Q: The target is the putative catalytic core domain of a MazG NTP pyrophosphohydrolase from Leeuwenhoekiella sp.

Target sequence: MDDNLKKVTESHTKIVEDCLKERVRQNEKFGWNRYHHPAEWLMILGEEVGEVNEEGVNYTFSDNEAKQLKALKDMRTELVQVAAVAMAMIEDLDDHHLPIYKHIDKNDTN

Starting antibody Fv, with heavy (HC) and light (LC) chains each numbered sequentially: VH: QVQLVQSGAEVRKPGASVKVSCKASGDSFRNVGISWVRQAPGQGLEWMGGIYPGYGVTNYAQAFQGRVTITANESTSTAYMELSSLRSEDTAIYYCARGKNMRRKFHYWGAGTLVTVSS VL: DIQMTQSPSTLSASIGDRVTITCRASEGVYRRLAWYQQKPGKAPKLLIYKADYLDSGAPSRFSGSGSGTDFTLTISSLQPDDFATYYCQQYEYYPLTFGGGTKLEIK

Folding the sequences together gives this model.
């Protein structure tokens, strides 16, 4: 393992655990190995990013530290959901979309 | 300012179809979802479905699947809701509503379109 | 579909009273819950989003609380302008669903 990759892995253990727990929760609610058209995934991702943006506005325009802290904690929660959706999108691309184009992908075996 | 302007009241007979329009102004139509919510006389609010015009994606409540078609024209910033096979129970005010950006809560509402279904 | 159950269906109160309305979801919706106010002949107006954030257009006497399945809307000191019907809405899952409404009447 590259030394820089080890550093990132070690510093992100808690973050990755939170994202993986959210991935499990979403699969239990919506099903495992979901298929969506990429436009549908982009809509889903956009909705979750919208929640993050809302917390950014709440933080920026808050007039006291307690409200600012609350907005940042809420933002972290929404970002975990964004990351979980992005992971699900990558999984769907790898499992259901990219293989359709294997016959023209010269780098498939690398 | 963001405004949602809806088409005028409609009267239909049972079995007919109705198409209601919702023209958006004030900011980008591409980055928002437009939803349709109805309210029968003296009753609560019922989400029918929505569209994200920039993505070309629609979602429908199961209760209306097969009877409702939601479309949009980006060049005119107008969303449409068509409800077919009308029954007297479809008599209601039909609202269009949208959030800020991609949000699923409704910051902006049209004034509503009364659709009356009677023989 | 997530069923949203509001209580009470009708509430009578006097100006100055503290009023509390409840909303229960049939499954957990995290904090993705909104409250709307609707006056006769008008479209609904957003008051509260994400369970407890006050929308910029809403009076500060309104507050929300809760997470998961149990949520409340509170009016700290009832004003004449607060006579309306109130709806909760979850926005965690499609289809988006509303509570049955609470009609707030002035005693």
């Amino acid at each position: 393992m590259d030394d820089n990759l080890k550093k990132v892995t070690e510093s992100h253990t808690k973050i990755v655990e939170d994202c993986l727990k959210e991935r499990v929760r979403q699969n239990e609610k919506f099903g495992w190995n979901r298929y969506h058209h990429p436009a549908e995934w982009l809509m889903i991702l956009g909705e979750e990013v919208g929640e993050v943006n809302e917390e950014g506005v709440n933080y920026t325009f808050s007039d006291n530290e307690a409200k600012q802290l609350k907005a940042l904690k809420d933002m972290r929660t929404e970002l975990v959901q964004v990351a979980a959706v992005a992971m699900a999108m990558i999984e769907d691309l790898d499992d259901h979309h990219l293989p359709i184009y294997k016959h023209i992908d010269k780098n498939d075996t690398n | 300012q963001v405004q949602l302007v809806q088409s005028g009241a409609e009267v239909r007979k049972p079995g007919a179809s109705v198409k209601v329009s919702c023209k958006a102004s004030g900011d980008s139509f591409r980055n928002v979802g437009i939803s349709w919510v109805r309210q029968a006389p003296g009753q609560g609010l019922e989400w029918m479905g929505g569209i994200y015009p920039g993505y070309g994606v629609t979602n429908y409540a199961q209760a209306f699947q097969g009877r409702v078609t939601i479309t949009a024209n980006e060049s005119t910033s107008t969303a449409y809701m068509e409800l077919s096979s009308l029954r007297s129970e479809d008599t209601a005010i039909y609202y269009c509503a949208r959030g800020k950006n991609m949000r699923r809560k409704f910051h902006y509402w049209g004034a509503g379109t009364l659709v009356t279904v009677s023989s | 579909d997530i069923q949203m159950t509001q209580s009470p269906s009708t509430l009578s109160a006097s100006i100055g009273d503290r009023v509390t309305i409840t909303c229960r979801a049939s499954e957990g919706v995290y904090r993705r819950l909104a409250w709307y106010q609707q006056k006769p002949g008008k479209a609904p107006k957003l008051l509260i989003y994400k369970a407890d954030y006050l929308d910029s257009g809403a009076p500060s006497r309104f507050s929300g609380s809760g997470s998961g399945t149990d949520f409340t809307l509170t009016i700290s000191s009832l004003q004449p302008d607060d006579f309306a019907t109130y709806y909760c809405q979850q926005y965690e899952y499609y289809p988006l669903t509303f509570g049955g409404g609470t009609k707030l009447e002035i005693k």

A: Every structure and binding outcome here comes from computation rather than experiment.

Q: The first mutant combines HC Met102Asn and LC Tyr93Ile. The methionine packs on target Met43, Gly46 and Glu47, the tyrosine on Lys29 and Phe30. Is this a predicted upgrade or downgrade?

A: An upgrade, and it becomes the parent. HC Asn102 hydrogen-bonds to target Glu51 and LC Ile93 keeps the tyrosine's partners, although HC Arg103 loses its salt bridge to target Glu54. An amide may suit this acidic surface, but neither mutation is tested alone.

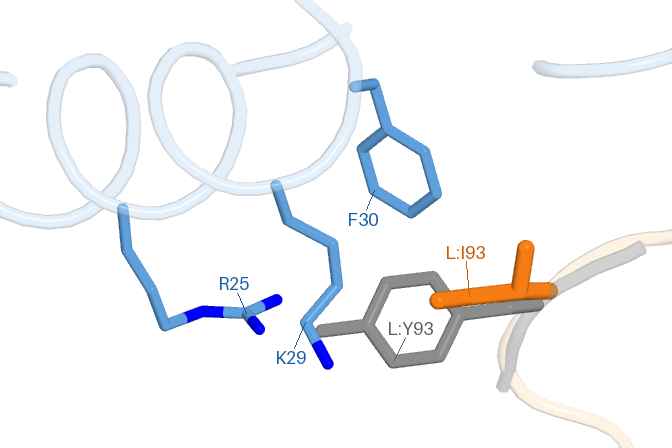
LC Tyr93Ile near target Arg25, Lys29 and Phe30, with the old side chain gray, the new one orange and the target blue. Only one of the repeated predictions is pictured each time, with dashes for its possible hydrogen bonds; the text goes by what most predictions agree on, which may be fewer bonds.

Q: HC Tyr52Gly removes a ring that packs on target Met43 and Glu47 and hydrogen-bonds to the latter. What is the expected outcome?

A: Likely comparable to the parent, which stays. Glycine only grazes target Met43, so the ring and its hydrogen bond appear dispensable.

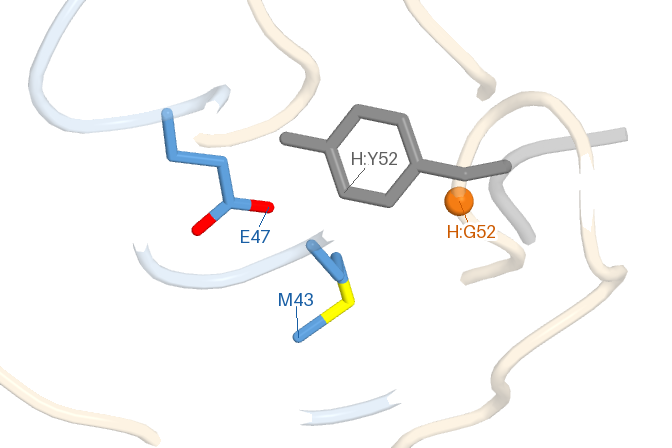
HC Tyr52Gly with target Met43 and Glu47.

Q: HC Val57 rests on target Ala39, Glu40 and Met43, while LC Glu92 pairs with target Arg25 and touches Lys29. Is HC Val57Asp with LC Glu92Trp predicted to be beneficial?

A: No, it is strongly detrimental, and no reliable binding pose emerges. Placing a carboxylate near target Glu40 or replacing a salt bridge with a bulky ring could be responsible.

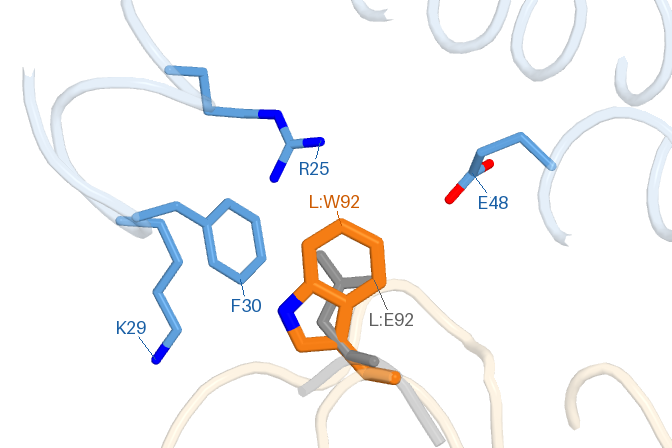
LC Glu92Trp with target Arg25, Lys29, Phe30 and Glu48.

Q: LC Tyr53 hydrogen-bonds to target Glu55 and Asp74, and packs against them, Asn58 and Lys70. Is LC Tyr53Phe a modelled upgrade or downgrade?

A: A downgrade. Phenylalanine retains only the contact with target Asn58. The hydroxyl probably anchors the ring between the carboxylates.

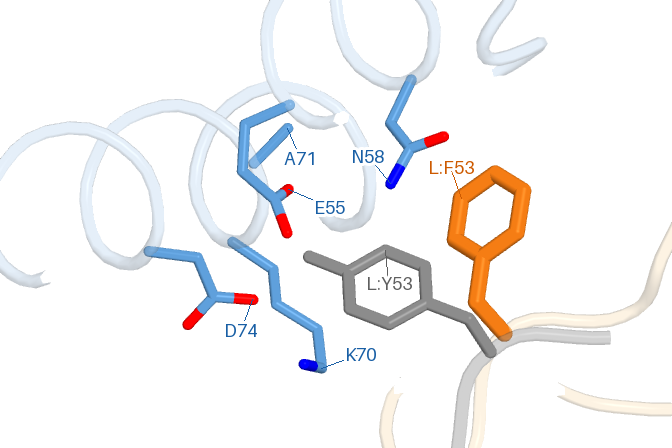
LC Tyr53Phe with target Glu55, Asn58, Lys70, Ala71 and Asp74.

Q: HC Arg104 forms a salt bridge with target Glu47, LC Tyr94 hydrogen-bonds to that glutamate, and the LC Gly28 backbone bonds to target Lys29. What is expected of HC Arg104Asn, LC Gly28Phe and LC Tyr94Ile together?

A: Binding is likely severely impaired, and the model finds no convincing pose. Stripping partners from target Glu47 may contribute, as may crowding the loop where glycine sat.

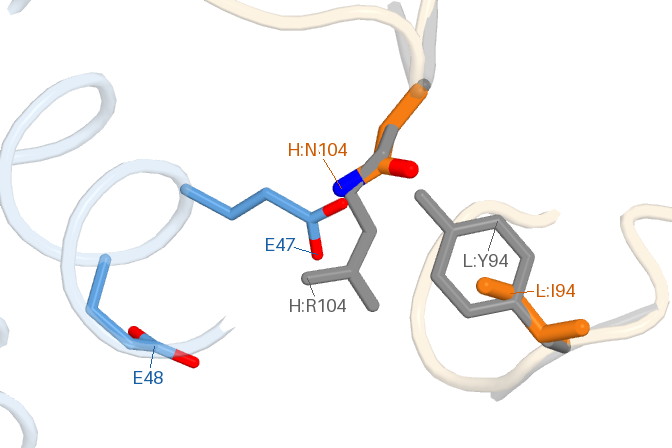
HC Arg104Asn and LC Tyr94Ile with target Glu47 and Glu48.

Q: HC Asn101, in CDR-H3, packs only on target Gly50. Is HC Asn101Phe predicted to help?

A: Yes, and this becomes the parent. The ring spreads across target Gly50, Asn53, Glu54 and Val57. Glycine leaves room on the helix surface, and covering it apparently outweighs a lost salt bridge between LC Lys50 and target Glu54.

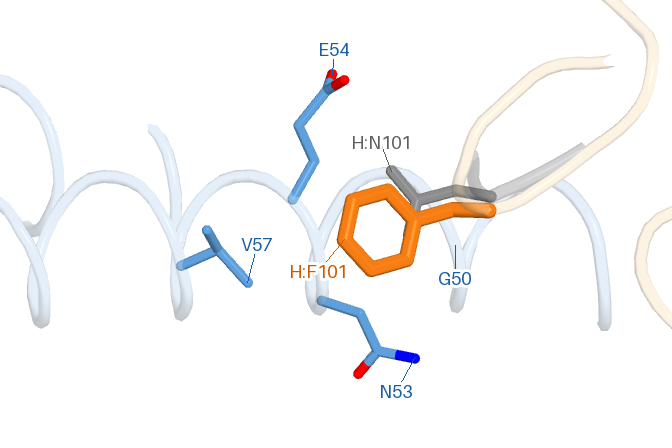
HC Asn101Phe with target Gly50, Asn53, Glu54 and Val57.

Q: Next come HC Tyr52Phe, HC Asn102Asp and LC Tyr94Asp. Both tyrosines hydrogen-bond to target Glu47, and the asparagine bonds to its backbone and to Glu51. Upgrade or downgrade, by prediction?

A: A large downgrade. HC Phe52 keeps only target Met43, LC Asp94 has no stable contact, and HC Asp102 lies near target Glu51 and Glu54. Since HC position 52 tolerates even glycine, repulsion from the added acids is the likelier cause.

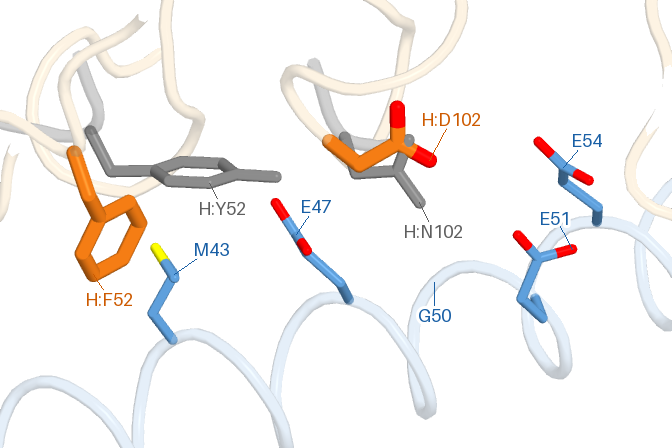
HC Asn102Asp and HC Tyr52Phe with target Met43, Glu47, Gly50, Glu51 and Glu54.

Q: HC Tyr52 still contacts target Met43 and Glu47, which HC Arg103 merely brushes, and LC Tyr30 now grazes target Thr77, Glu78 and Gln81. What is expected of HC Tyr52His, HC Arg103Gly and LC Tyr30Ile?

A: Likely improved binding, so all three carry forward. HC His52 packs on target Met43, HC Gly103 makes no lasting contact, and LC Ile30 settles against target Arg25. LC Glu27 also gains a salt bridge to target Lys29. Trimming underused side chains may improve the fit, though the credit cannot be divided.

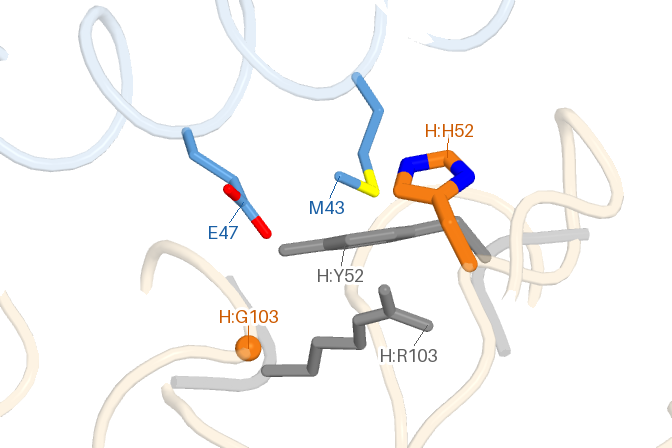
HC Tyr52His and HC Arg103Gly with target Met43 and Glu47.

Q: HC Val57 covers target Ala39, Glu40 and Met43, while framework LC Tyr49 packs on target Glu54 and hydrogen-bonds to Asn58. Is HC Val57Thr with LC Tyr49His beneficial in the model?

A: No, it is detrimental. The histidine preserves the tyrosine's contacts, but the threonine loses target Met43. That suggests, without isolating it, a preference for nonpolar packing at HC position 57.

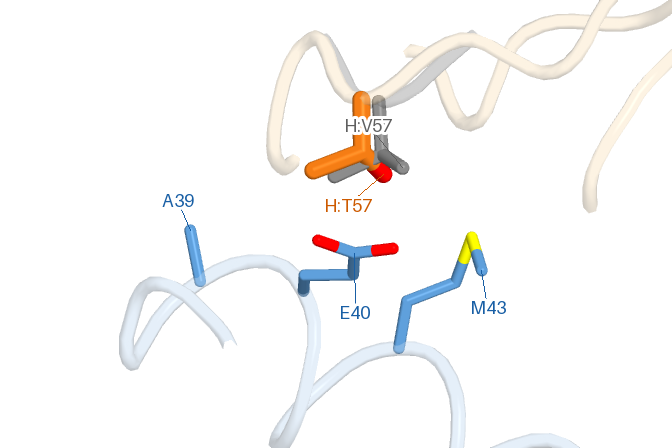
HC Val57Thr with target Ala39, Glu40 and Met43.

Q: HC Arg104Pro replaces the arginine that lies against target Glu47 and pairs with its charge. Is that a predicted upgrade or downgrade?

A: A downgrade. Proline hardly reaches target Glu47, and HC Asn102 loses its hydrogen bonds too. Besides removing the charge, proline probably reshapes CDR-H3.

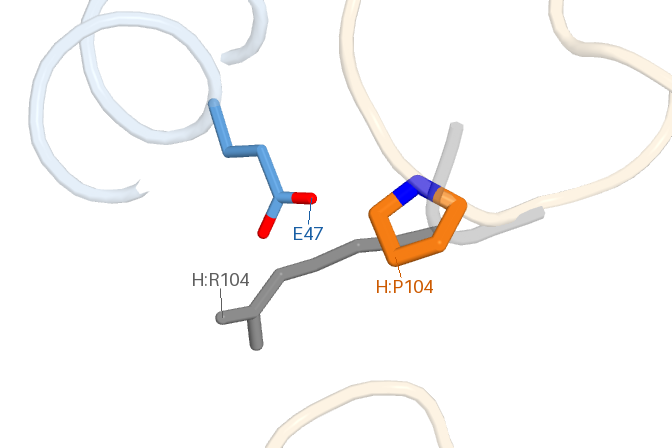
HC Arg104Pro with target Glu47.

Q: HC Asn102 hydrogen-bonds to target Glu51 and the Glu47 backbone, and LC Tyr94 also bonds to target Glu47. How is HC Asn102Gly with LC Tyr94Arg expected to fare?

A: Likely on a par with the parent, which is kept. Glycine gives up the asparagine's contacts, but LC Arg94 forms a salt bridge with target Glu47 and HC Arg104 adds one with target Glu48. Gains and losses may cancel.

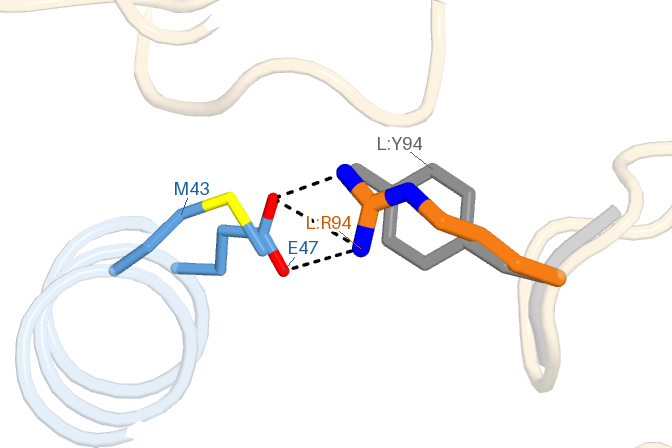
LC Tyr94Arg with target Met43 and Glu47.

Q: LC Tyr49 contacts target Glu54 and Asn58, and LC Ile93 touches target Phe30. Do LC Tyr49Phe and LC Ile93Val benefit predicted binding?

A: No, they are inconsequential, and the parent stands. The phenylalanine packs on the same residues without the hydrogen bond, and the valine touches target Lys29 and Phe30. Packing seems sufficient at both sites.

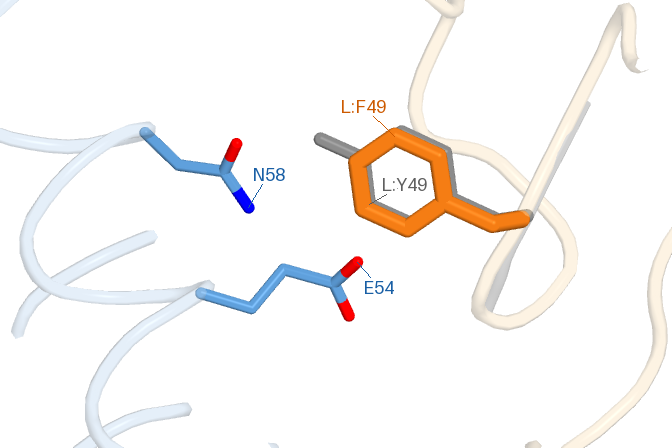
LC Tyr49Phe with target Glu54 and Asn58.

Q: Consider HC Phe101Gln, LC Glu27Asp and LC Arg32Leu. The phenylalanine covers target Gly50, Asn53, Glu54 and Val57. The glutamate pairs with target Lys29, and the arginine pairs with target Glu48 and Glu78 and hydrogen-bonds to Gln81. Modelled upgrade or downgrade?

A: A downgrade. The glutamine misses target Val57, the shorter aspartate scarcely reaches Lys29, and the leucine only skims Glu51. Any of these losses could matter, and new salt bridges from HC Arg104 apparently fail to compensate.

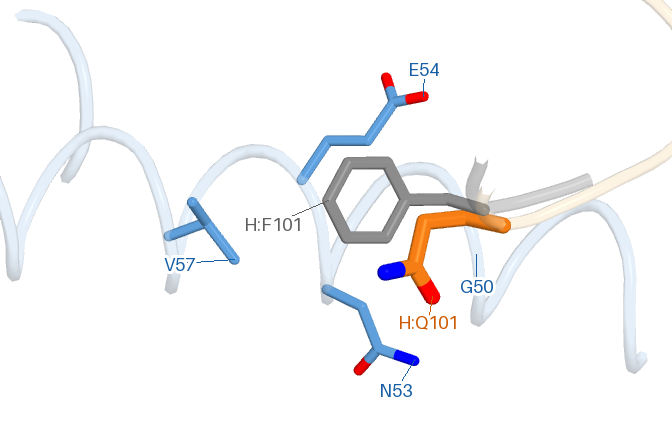
HC Phe101Gln with target Gly50, Asn53, Glu54 and Val57.

Q: What is expected of HC Phe101Asp with HC Arg104Phe, replacing the ring over target Gly50 and the salt bridge to target Glu47?

A: Likely impaired binding. HC Asp101 keeps only target Gly50 and sits near the like-charged Glu54. HC Phe104 packs on target Glu47 and Glu51 but cannot balance their charge. Both changes plausibly clash with this acidic helix.

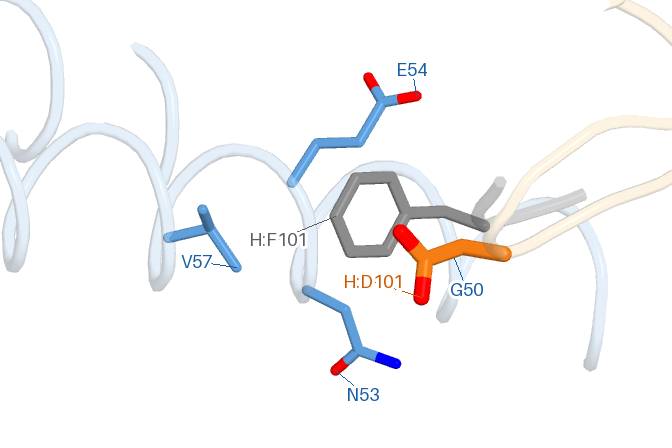
HC Phe101Asp with target Gly50, Asn53, Glu54 and Val57.

Q: HC Phe101Pro and LC Tyr53Gly replace that same ring and the tyrosine bonded to target Glu55 and Asp74. Are they predicted to be beneficial?

A: No, they are detrimental. Proline reaches only target Gly50 and Glu54, and glycine holds no contact. The lost aromatic coverage and hydrogen bonds probably explain it.

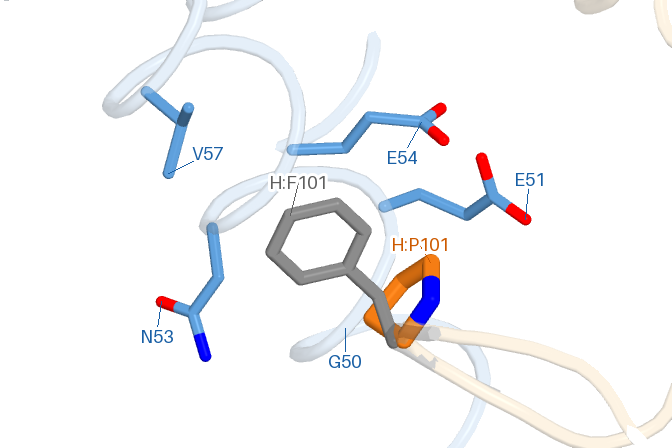
HC Phe101Pro with target Gly50, Glu51, Asn53, Glu54 and Val57.

Q: HC Tyr55 packs on target Leu42 and Met43. LC Arg31 pairs with target Asp74 close to Lys70, and LC Tyr53 bonds to target Glu55 and Asp74. Are HC Tyr55Lys, LC Arg31Tyr and LC Tyr53Leu a predicted upgrade or downgrade?

A: A large downgrade. HC Lys55 keeps the packing and LC Tyr31 hydrogen-bonds to target Glu78 and Gln81, but LC Leu53 touches only target Lys70. Target Asp74 loses its partners, and LC Glu27 loses its salt bridge. Those losses may drive the decline.

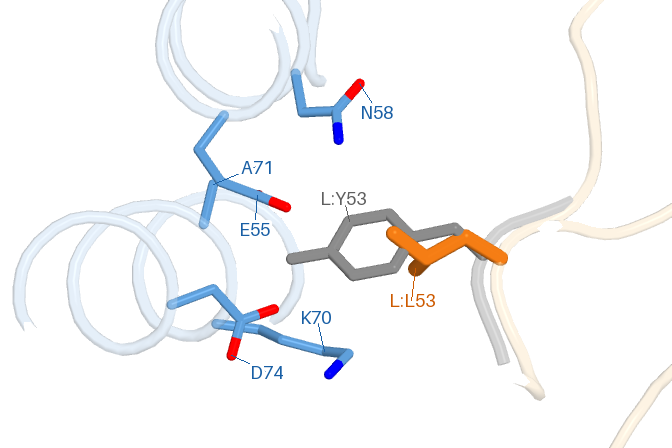
LC Tyr53Leu with target Glu55, Asn58, Lys70, Ala71 and Asp74.

Q: Which design is best overall?

A: The eighth mutant, predicted to bind far better than the start, with a confidently modelled interface. It carries HC Tyr52His, Asn101Phe, Met102Asn and Arg103Gly, plus LC Tyr30Ile and Tyr93Ile.

Its sequence is: VH: QVQLVQSGAEVRKPGASVKVSCKASGDSFRNVGISWVRQAPGQGLEWMGGIHPGYGVTNYAQAFQGRVTITANESTSTAYMELSSLRSEDTAIYYCARGKFNGRKFHYWGAGTLVTVSS VL: DIQMTQSPSTLSASIGDRVTITCRASEGVIRRLAWYQQKPGKAPKLLIYKADYLDSGAPSRFSGSGSGTDFTLTISSLQPDDFATYYCQQYEIYPLTFGGGTKLEIK

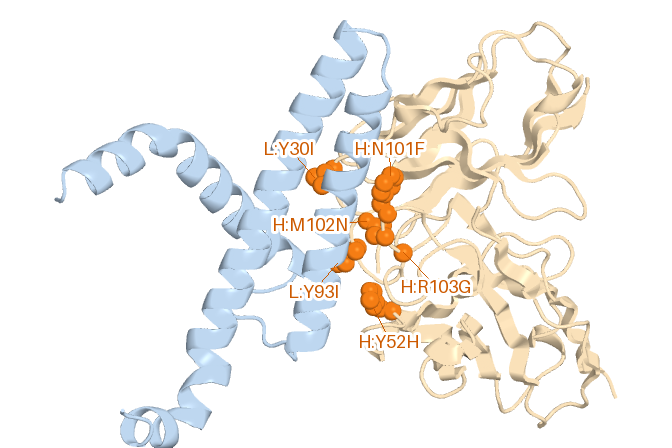
The final complex, with the target pale blue, the binder pale orange and side chains that differ from the start as orange spheres.

Q: What does this target want from a binder?

A: The predictions favor positive charges and hydrogen-bond donors against its acidic helices. HC Arg104 and Lys105 and LC Arg31, Arg32 and Lys50 supply the charge, while LC Glu27 and Glu92 meet the basic patch at target Lys29 and Arg25. The clearest single-mutation evidence supports phenylalanine at HC 101, over target Gly50, and tyrosine at LC 53, bonded to target Glu55 and Asp74.

More tentatively, they favor valine at HC 57 against target Met43, and a donor such as tyrosine or arginine at LC 94 facing target Glu47. HC 52 is permissive, and LC 49 and 93 accept conservative swaps. They disfavor proline at HC 104, removing established salt bridges without replacement, and adding acids beside the target's glutamates.